A tyrosine on a helix of filamentous hemagglutinin from Pseudomonas sp. GL93 marks the site for this 76-residue minibinder, which meets the target mainly through its first and fourth helices. All structures here are modelled, and every effect on binding is judged by computation rather than measured.

Target sequence: MFSEEGSENAALYPKLKEQLILENLKNLASQDPRLATAVNGSGTNNPNFSIGQGTSTESDQLGKTWVGDGAKKTGDGLGLISADGTRVYRPPMSKDSPFAPTGVQANFERYNINPTTGQRIKVSNGHLNIKD

Starting binder: MSTSELIKKFDKEYEKIVKEFKNSNLSASEFIDKIEAEGGSEFINKILKLVDKNKIPKVKKLYKAFLLSLKEELSQ

Backbone model:
């Protein structure tokens, strides 16, 4: 069997869509090291971790970048969710936790979405410590 | 237009076209040619007006792959 036809390596929509998603995450990561950390995740099965420190103003600017244009409010009205549902920004909120050294944190969340069920699985939850 | 908005719009259009094809009397190739001539061209032209100029080549490439994927899926 000498040749299968020389298959055209045409990029199909699912593959190009995945490349666009990865390029978008790379672009977010390039804009601020705290966003890079949120993109990369904890490296473990526990998605919760610290991405560093910032002011409330920096947090909101990073949050708008994180979710991008076309973001909508989350169902509880407290945060923003990206147009495709894969990233959530939660603004600074008081935290009573030994993992919140400044007592106030914002969240930069990333989800994978099961294409069959629509179930969202949190794969990264970056906590930004707020200090004004 | 953000990448997330772009993807959402393309995914919605994909689902719409698949549904419309199931109600047509056309072959997959005929249907995609029709979509490109009528509604698909309108769809992509609206998108191209909303994206940054530096993204236009990439979006055109995405649309070409989009039509190829539809043609293959509908041919099965």
């Amino acid at each position: 069997m000498f040749s299968e036809e020389g298959s055209e390596n045409a990029a199909l929509y699912p593959k190009l869509k995945e490349q666009l998603i990865l390029e978008n995450l790379k672009n977010l990561a390039s804009q601020d090291p705290r966003l890079a950390t949120a993109v990369n995740g904890s490296g473990t099965n526990n998605p919760n971790f610290s991405i560093g420190q910032g002011t409330s103003t920096e947090s909101d600017q990073l949050g708008k970048t994180w979710v991008g244009d076309g973001a909508k409010k989350t169902g509880d009205g407290l945060g923003l969710i990206s147009a495709d549902g894969t990233r959530v920004y939660r603004p600074p909120m008081s935290k009573d936790s030994p993992f919140a050294p400044t007592g106030v944190q914002a969240n930069f969340e990333r989800y994978n979405i099961n294409p069959t069920t629509g179930q969202r699985i949190k794969v990264s939850n970056g906590h930004l410590n707020i200090k004004d | 237009m953000s990448t997330s908005e772009l993807i959402k719009k393309f995914d919605k259009e994909y689902e719409k076209i698949v549904k419309e094809f199931k109600n047509s009397n056309l072959s997959a190739s005929e249907f995609i040619d029709k979509i490109e001539a009528e509604g698909g061209s309108e769809f992509i032209n609206k998108i191209l007006k909303l994206v940054d100029k530096n993204k236009i080549p990439k979006v055109k490439k995405l649309y070409k792959a989009f039509l190829l994927s539809l043609k293959e899926e509908l041919s099965q």

That tyrosine is the target's Tyr13, surrounded by binder Phe10, Asp11, Tyr14, Leu62, Ala65 and Phe66. Each mutant is made by editing the running best, initially the starting binder, and is compared with it.

The first mutant combines Ile7Thr and Phe66Trp, and predicted affinity falls sharply. Ile7 lies against target Lys17 and Ile21, and Phe66 against Tyr13, but the mutant has no reliable pose. Either the smaller, polar threonine or the bulkier tryptophan could be responsible.

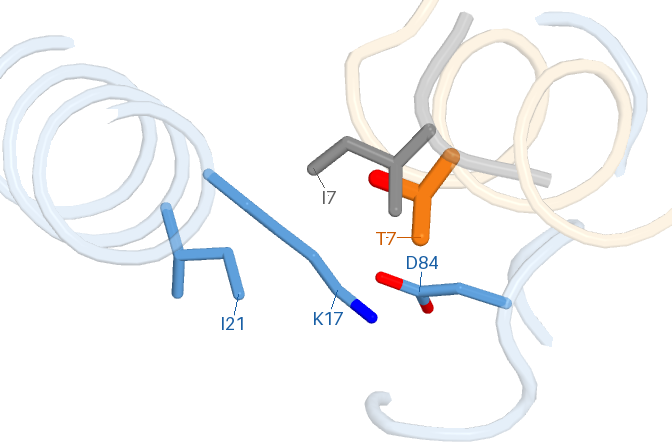
Ile7Thr overlaid on the starting pose, with the old side chain gray, the new one orange, and target Lys17, Ile21 and Asp84 blue. These views use one predicted model apiece and draw its polar contacts as dashes; the description keeps to bonds found in a majority of the models.

Ser2Asp with Leu62Trp is expected to reduce affinity. Asp2 keeps serine's backbone hydrogen bond to target Asp69, though it brings like charges together. On helix 4, Leu62 reaches both target Tyr13 and Leu20, whereas tryptophan retains only Leu20. The two effects cannot be separated.

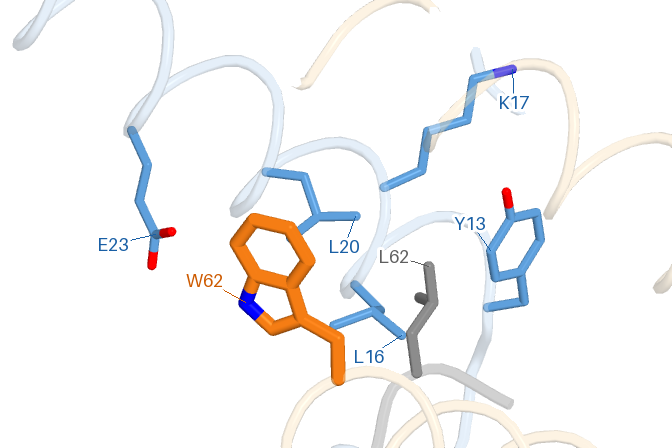
Leu62Trp beside target Tyr13, Leu16 and Leu20.

For Ser4Arg, the predicted effect is strongly negative. This helix 1 serine nestles against target Ala83 and Asp84 and hydrogen-bonds to Asp84 and Arg87. With arginine, the binder cannot be placed with confidence, probably because the space is too tight for a long side chain.

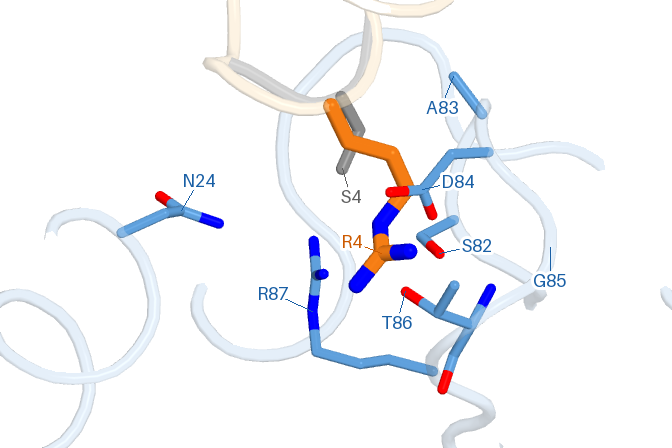
Ser4Arg overlaid on the starting pose, near target Ala83, Asp84 and Arg87.

Ala65Met leaves predicted affinity essentially unchanged. Alanine touches target Leu12, Tyr13 and Leu16, while methionine keeps only Leu16. The extra bulk seems to add nothing, so alanine stays.

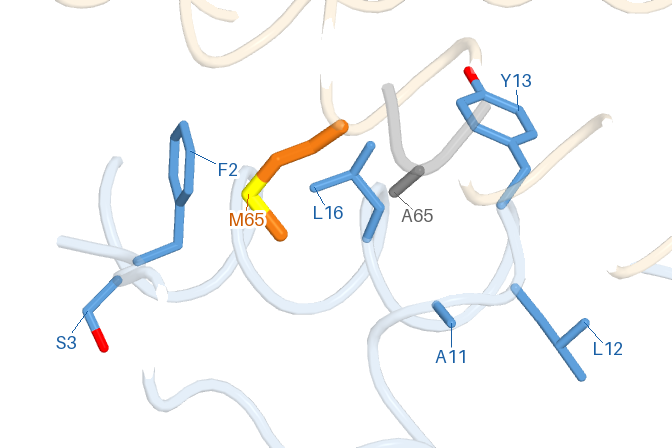
Ala65Met with target Leu12, Tyr13 and Leu16.

When Lys8Pro is paired with Leu62Met, predicted affinity falls. Proline removes a positive charge near target Lys72 and shifts contact from Ala83 to Asp84, while Met62 adds target Leu16 to leucine's partners. Both sound harmless, but proline may distort helix 1, and nearby binder Ser2 does lose its hold on target Asp69.

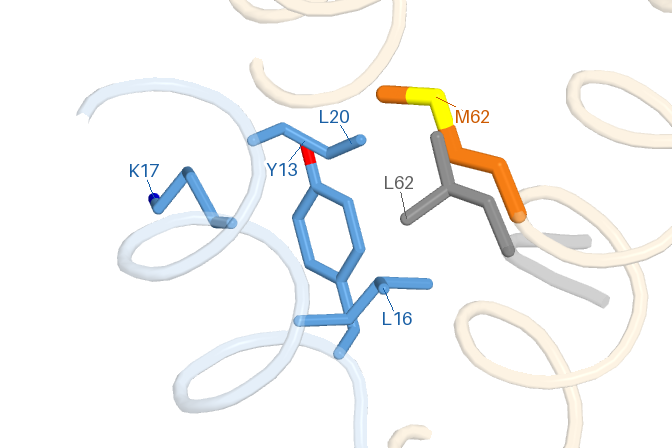
Leu62Met among target Tyr13, Leu16 and Leu20.

Ser2Lys has a negative predicted effect. Lysine still touches target Asp69, but it gives up serine's hydrogen bond to that residue's backbone and forms no salt bridge in return, which may explain the loss.

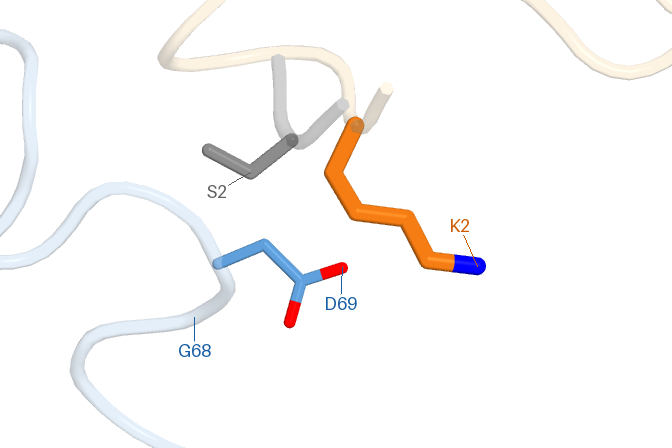
Ser2Lys next to target Gly68 and Asp69.

With Glu72Phe, predicted affinity rises. The glutamate, late in helix 4, has no consistent partner, whereas the phenylalanine ring rests on target Gly6, Ser7 and Ala10. Such small residues plausibly leave room for a flat ring to lie close to their helix. Binder Ser69 also gains backbone hydrogen bonds to target Asn9 and Ala10, but it does so in Ser2Lys too, making the ring the likelier cause. This mutant becomes the running best.

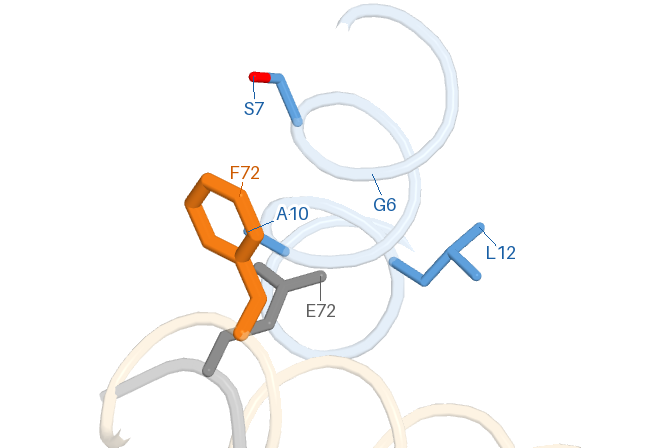
Glu72Phe with target Gly6, Ser7 and Ala10.

Ser4His is expected to reduce affinity greatly. As with arginine, no dependable pose emerges. A rigid ring probably cannot fit where serine's hydroxyl meets target Asp84 and Arg87.

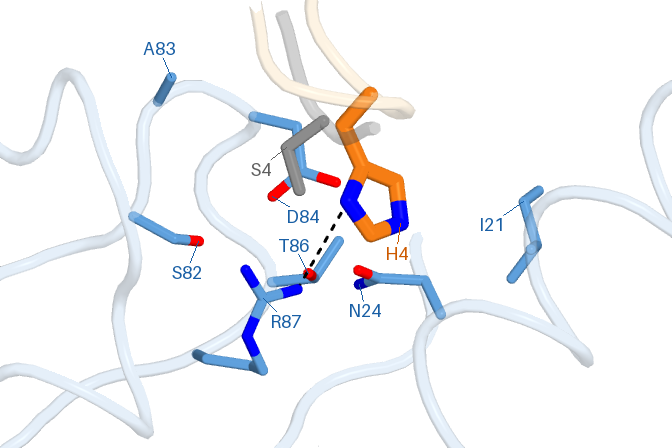
Ser4His near target Asn24, Asp84 and Arg87.

Together, Thr3Tyr and Leu62Tyr bring a steep fall in predicted affinity. Thr3 sits against target Leu20 and Asn24, and Leu62 against Tyr13, Leu16 and Leu20. The mutant's placement is uncertain, and either ring might crowd the target helix.

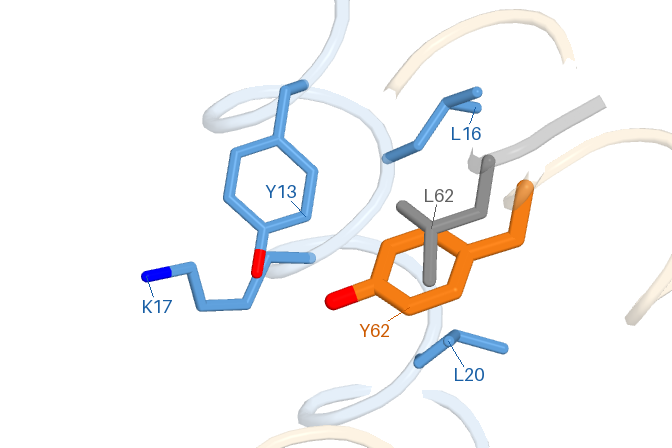
Leu62Tyr beside target Tyr13, Leu16 and Leu20.

Thr3Asn with Lys61Leu is expected to enhance affinity. Asn3 preserves threonine's packing and adds hydrogen bonds to target Glu23, Asn24 and the backbone of Leu20. Leu61 touches target Leu16 as lysine does, but offers it a wholly nonpolar partner. Binder Ser4 also gains a hydrogen bond to target Asn24. Neither edit can claim the credit alone, and both join Phe72 in the running best.

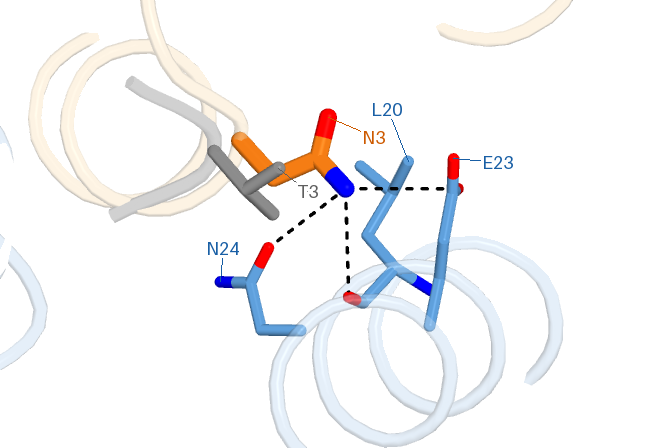
Thr3Asn with target Leu20, Glu23 and Asn24.

The predicted effect of Ser4Asn with Phe72Thr is heavily negative. Asn4 keeps hydrogen bonds to target Asn24 and Arg87 and finds the backbone of Val67, but loses Asp84. Thr72 still reaches target Gly6 and Ala10, but no longer Ser7. Given the earlier results at these positions, both edits may contribute.

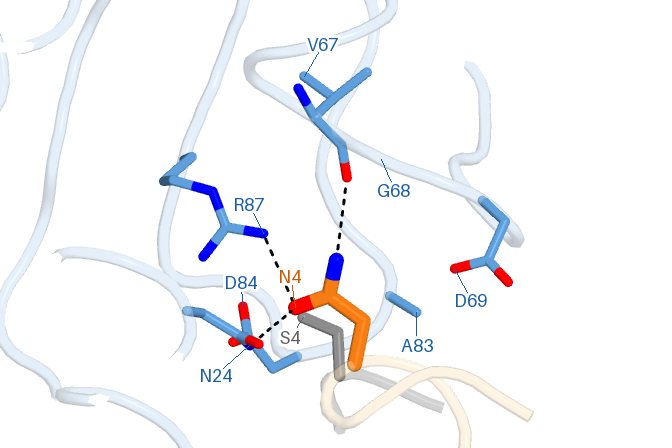
Ser4Asn among target Asn24, Val67, Asp84 and Arg87.

Predicted affinity falls a long way with Ser2Arg. Serine by now only grazes target Asp69, and arginine forms a salt bridge with it, while binder Asn3 loses its hydrogen bond to target Asn24. These contacts hardly explain so large a drop, but they show that a new salt bridge guarantees nothing.

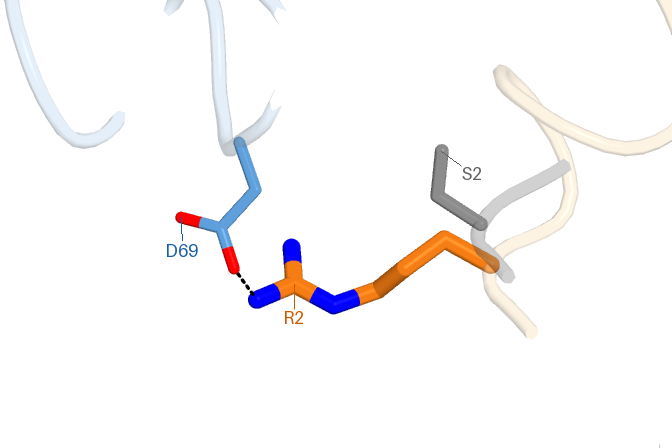
Ser2Arg beside target Asp69.

Phe10Leu is expected to reduce affinity. Leucine still meets target Tyr13, but binder Tyr14 loses contact with that residue, and binder Asp11 loses a backbone hydrogen bond to it. The larger aromatic side chain may help organize its neighbors around the tyrosine.

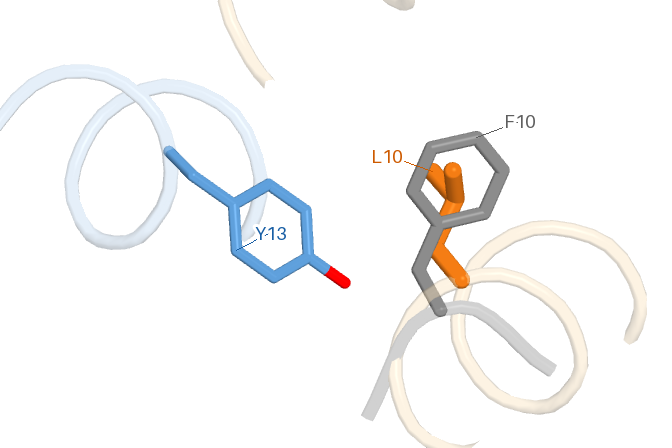
Phe10Leu against target Tyr13.

Combining Phe10Val and Leu62Ala makes predicted affinity fall dramatically. Both original side chains press on target Tyr13, and the mutant yields no trustworthy pose. Shrinking them together probably strips away much of the tyrosine's nonpolar cradle.

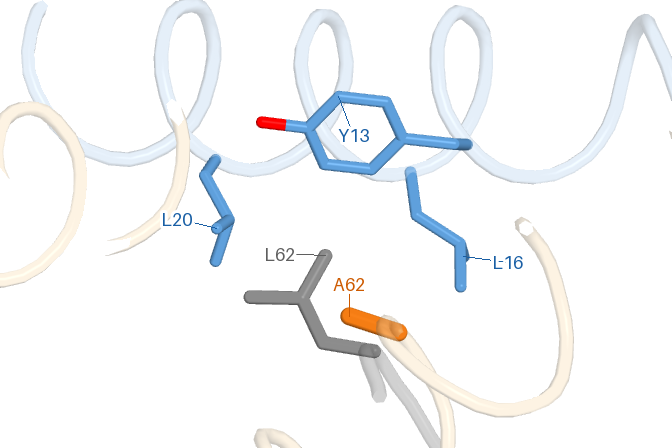
Leu62Ala overlaid on the running best's pose, near target Tyr13, Leu16 and Leu20.

For Leu68Gln, the predicted effect is negative. This helix 4 leucine covers target Asn9 and Leu12, whereas glutamine keeps only Leu12, and binder Leu61 slips off target Leu16. A polar amide seems a poorer match for this leucine-rich stretch.

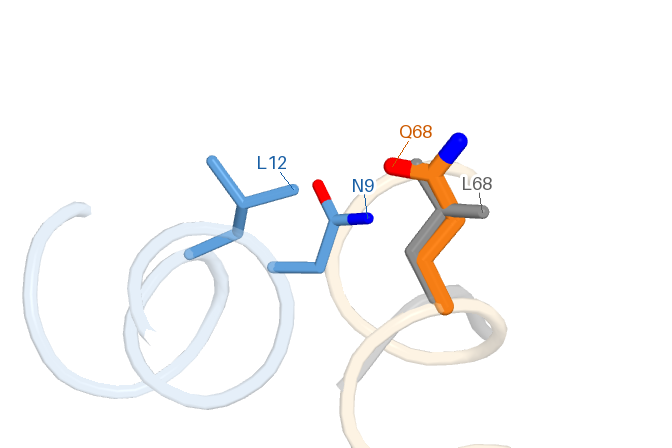
Leu68Gln with target Asn9 and Leu12.

Asn3Tyr makes no appreciable difference to predicted affinity. Tyrosine gives up asparagine's hydrogen bonds and leans on target Leu20 and Glu23, so packing may substitute for polar contacts here. This tolerance suggests that Leu62Tyr was the more harmful edit in the earlier tyrosine pair, although the background differs. Asn3 is retained.

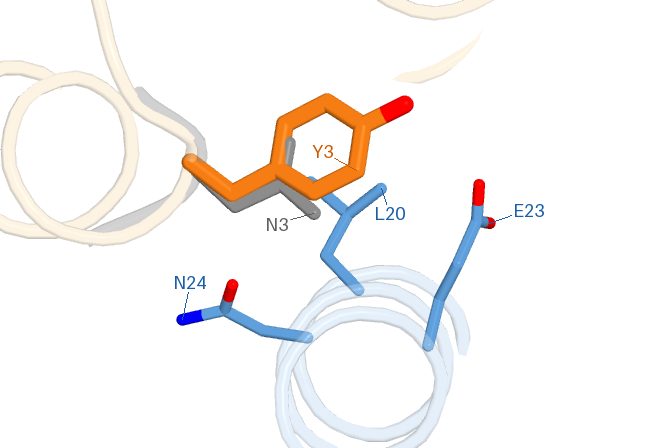
Asn3Tyr beside target Leu20, Glu23 and Asn24.

Lys8Glu raises predicted affinity. Glutamate keeps lysine's contact with target Ala83 and forms a salt bridge with target Lys72. Matching that charge without breaking the helix is the likely benefit, even though binder Lys12 now lies near the same lysine. The edit is carried forward.

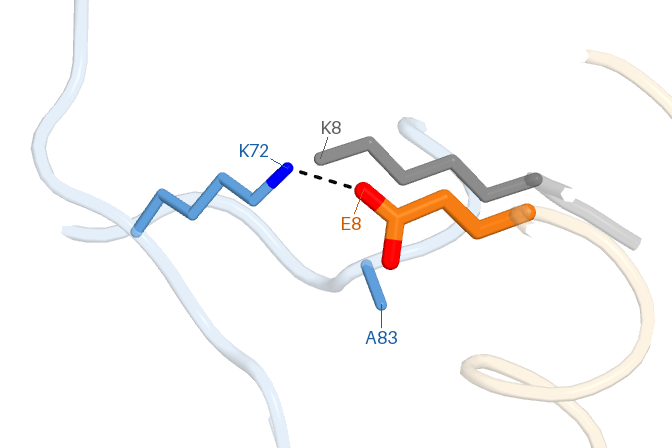
Lys8Glu with target Lys72 and Ala83.

The best design overall carries Thr3Asn, Lys8Glu, Lys61Leu and Glu72Phe. Its interface is modelled with confidence, and its predicted affinity is far above that of the starting binder.

Final binder: MSNSELIEKFDKEYEKIVKEFKNSNLSASEFIDKIEAEGGSEFINKILKLVDKNKIPKVKLLYKAFLLSLKFELSQ

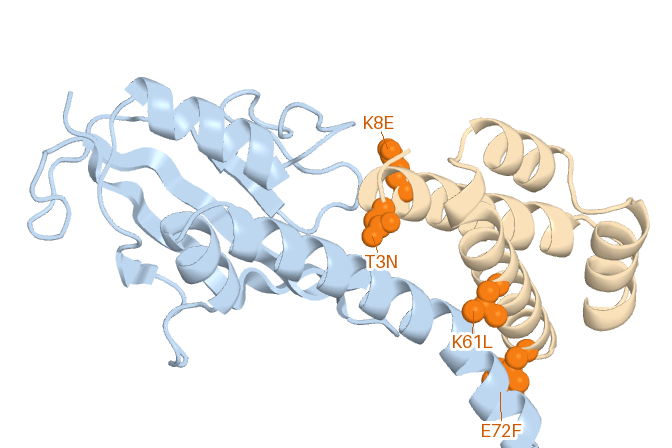
The final complex, with the target pale blue, the binder pale orange and the side chains that differ from the start as orange spheres.

For this target, the predictions favor a nonpolar cradle around Tyr13, with an aromatic ring at binder position 10 and probably leucine at 62, although that position is only ever edited alongside another. Along helix 4, they favor phenylalanine at 72 over target Gly6, Ser7 and Ala10, and leucine at 68 against target Leu12. Leucine at 61 appears to suit target Leu16, and alanine suffices at 65.

On helix 1, they favor a small serine at position 4, hydrogen-bonded to target Asn24, Asp84 and Arg87, and glutamate at 8 opposite target Lys72. Position 3 accepts asparagine or tyrosine. They weigh against larger residues at 4, long basic side chains at 2, a smaller residue at 10 and a polar one at 68. Less certainly, they also disfavor proline at 8, aromatic rings at 62, and disturbing binder Ile7 and Phe66 together.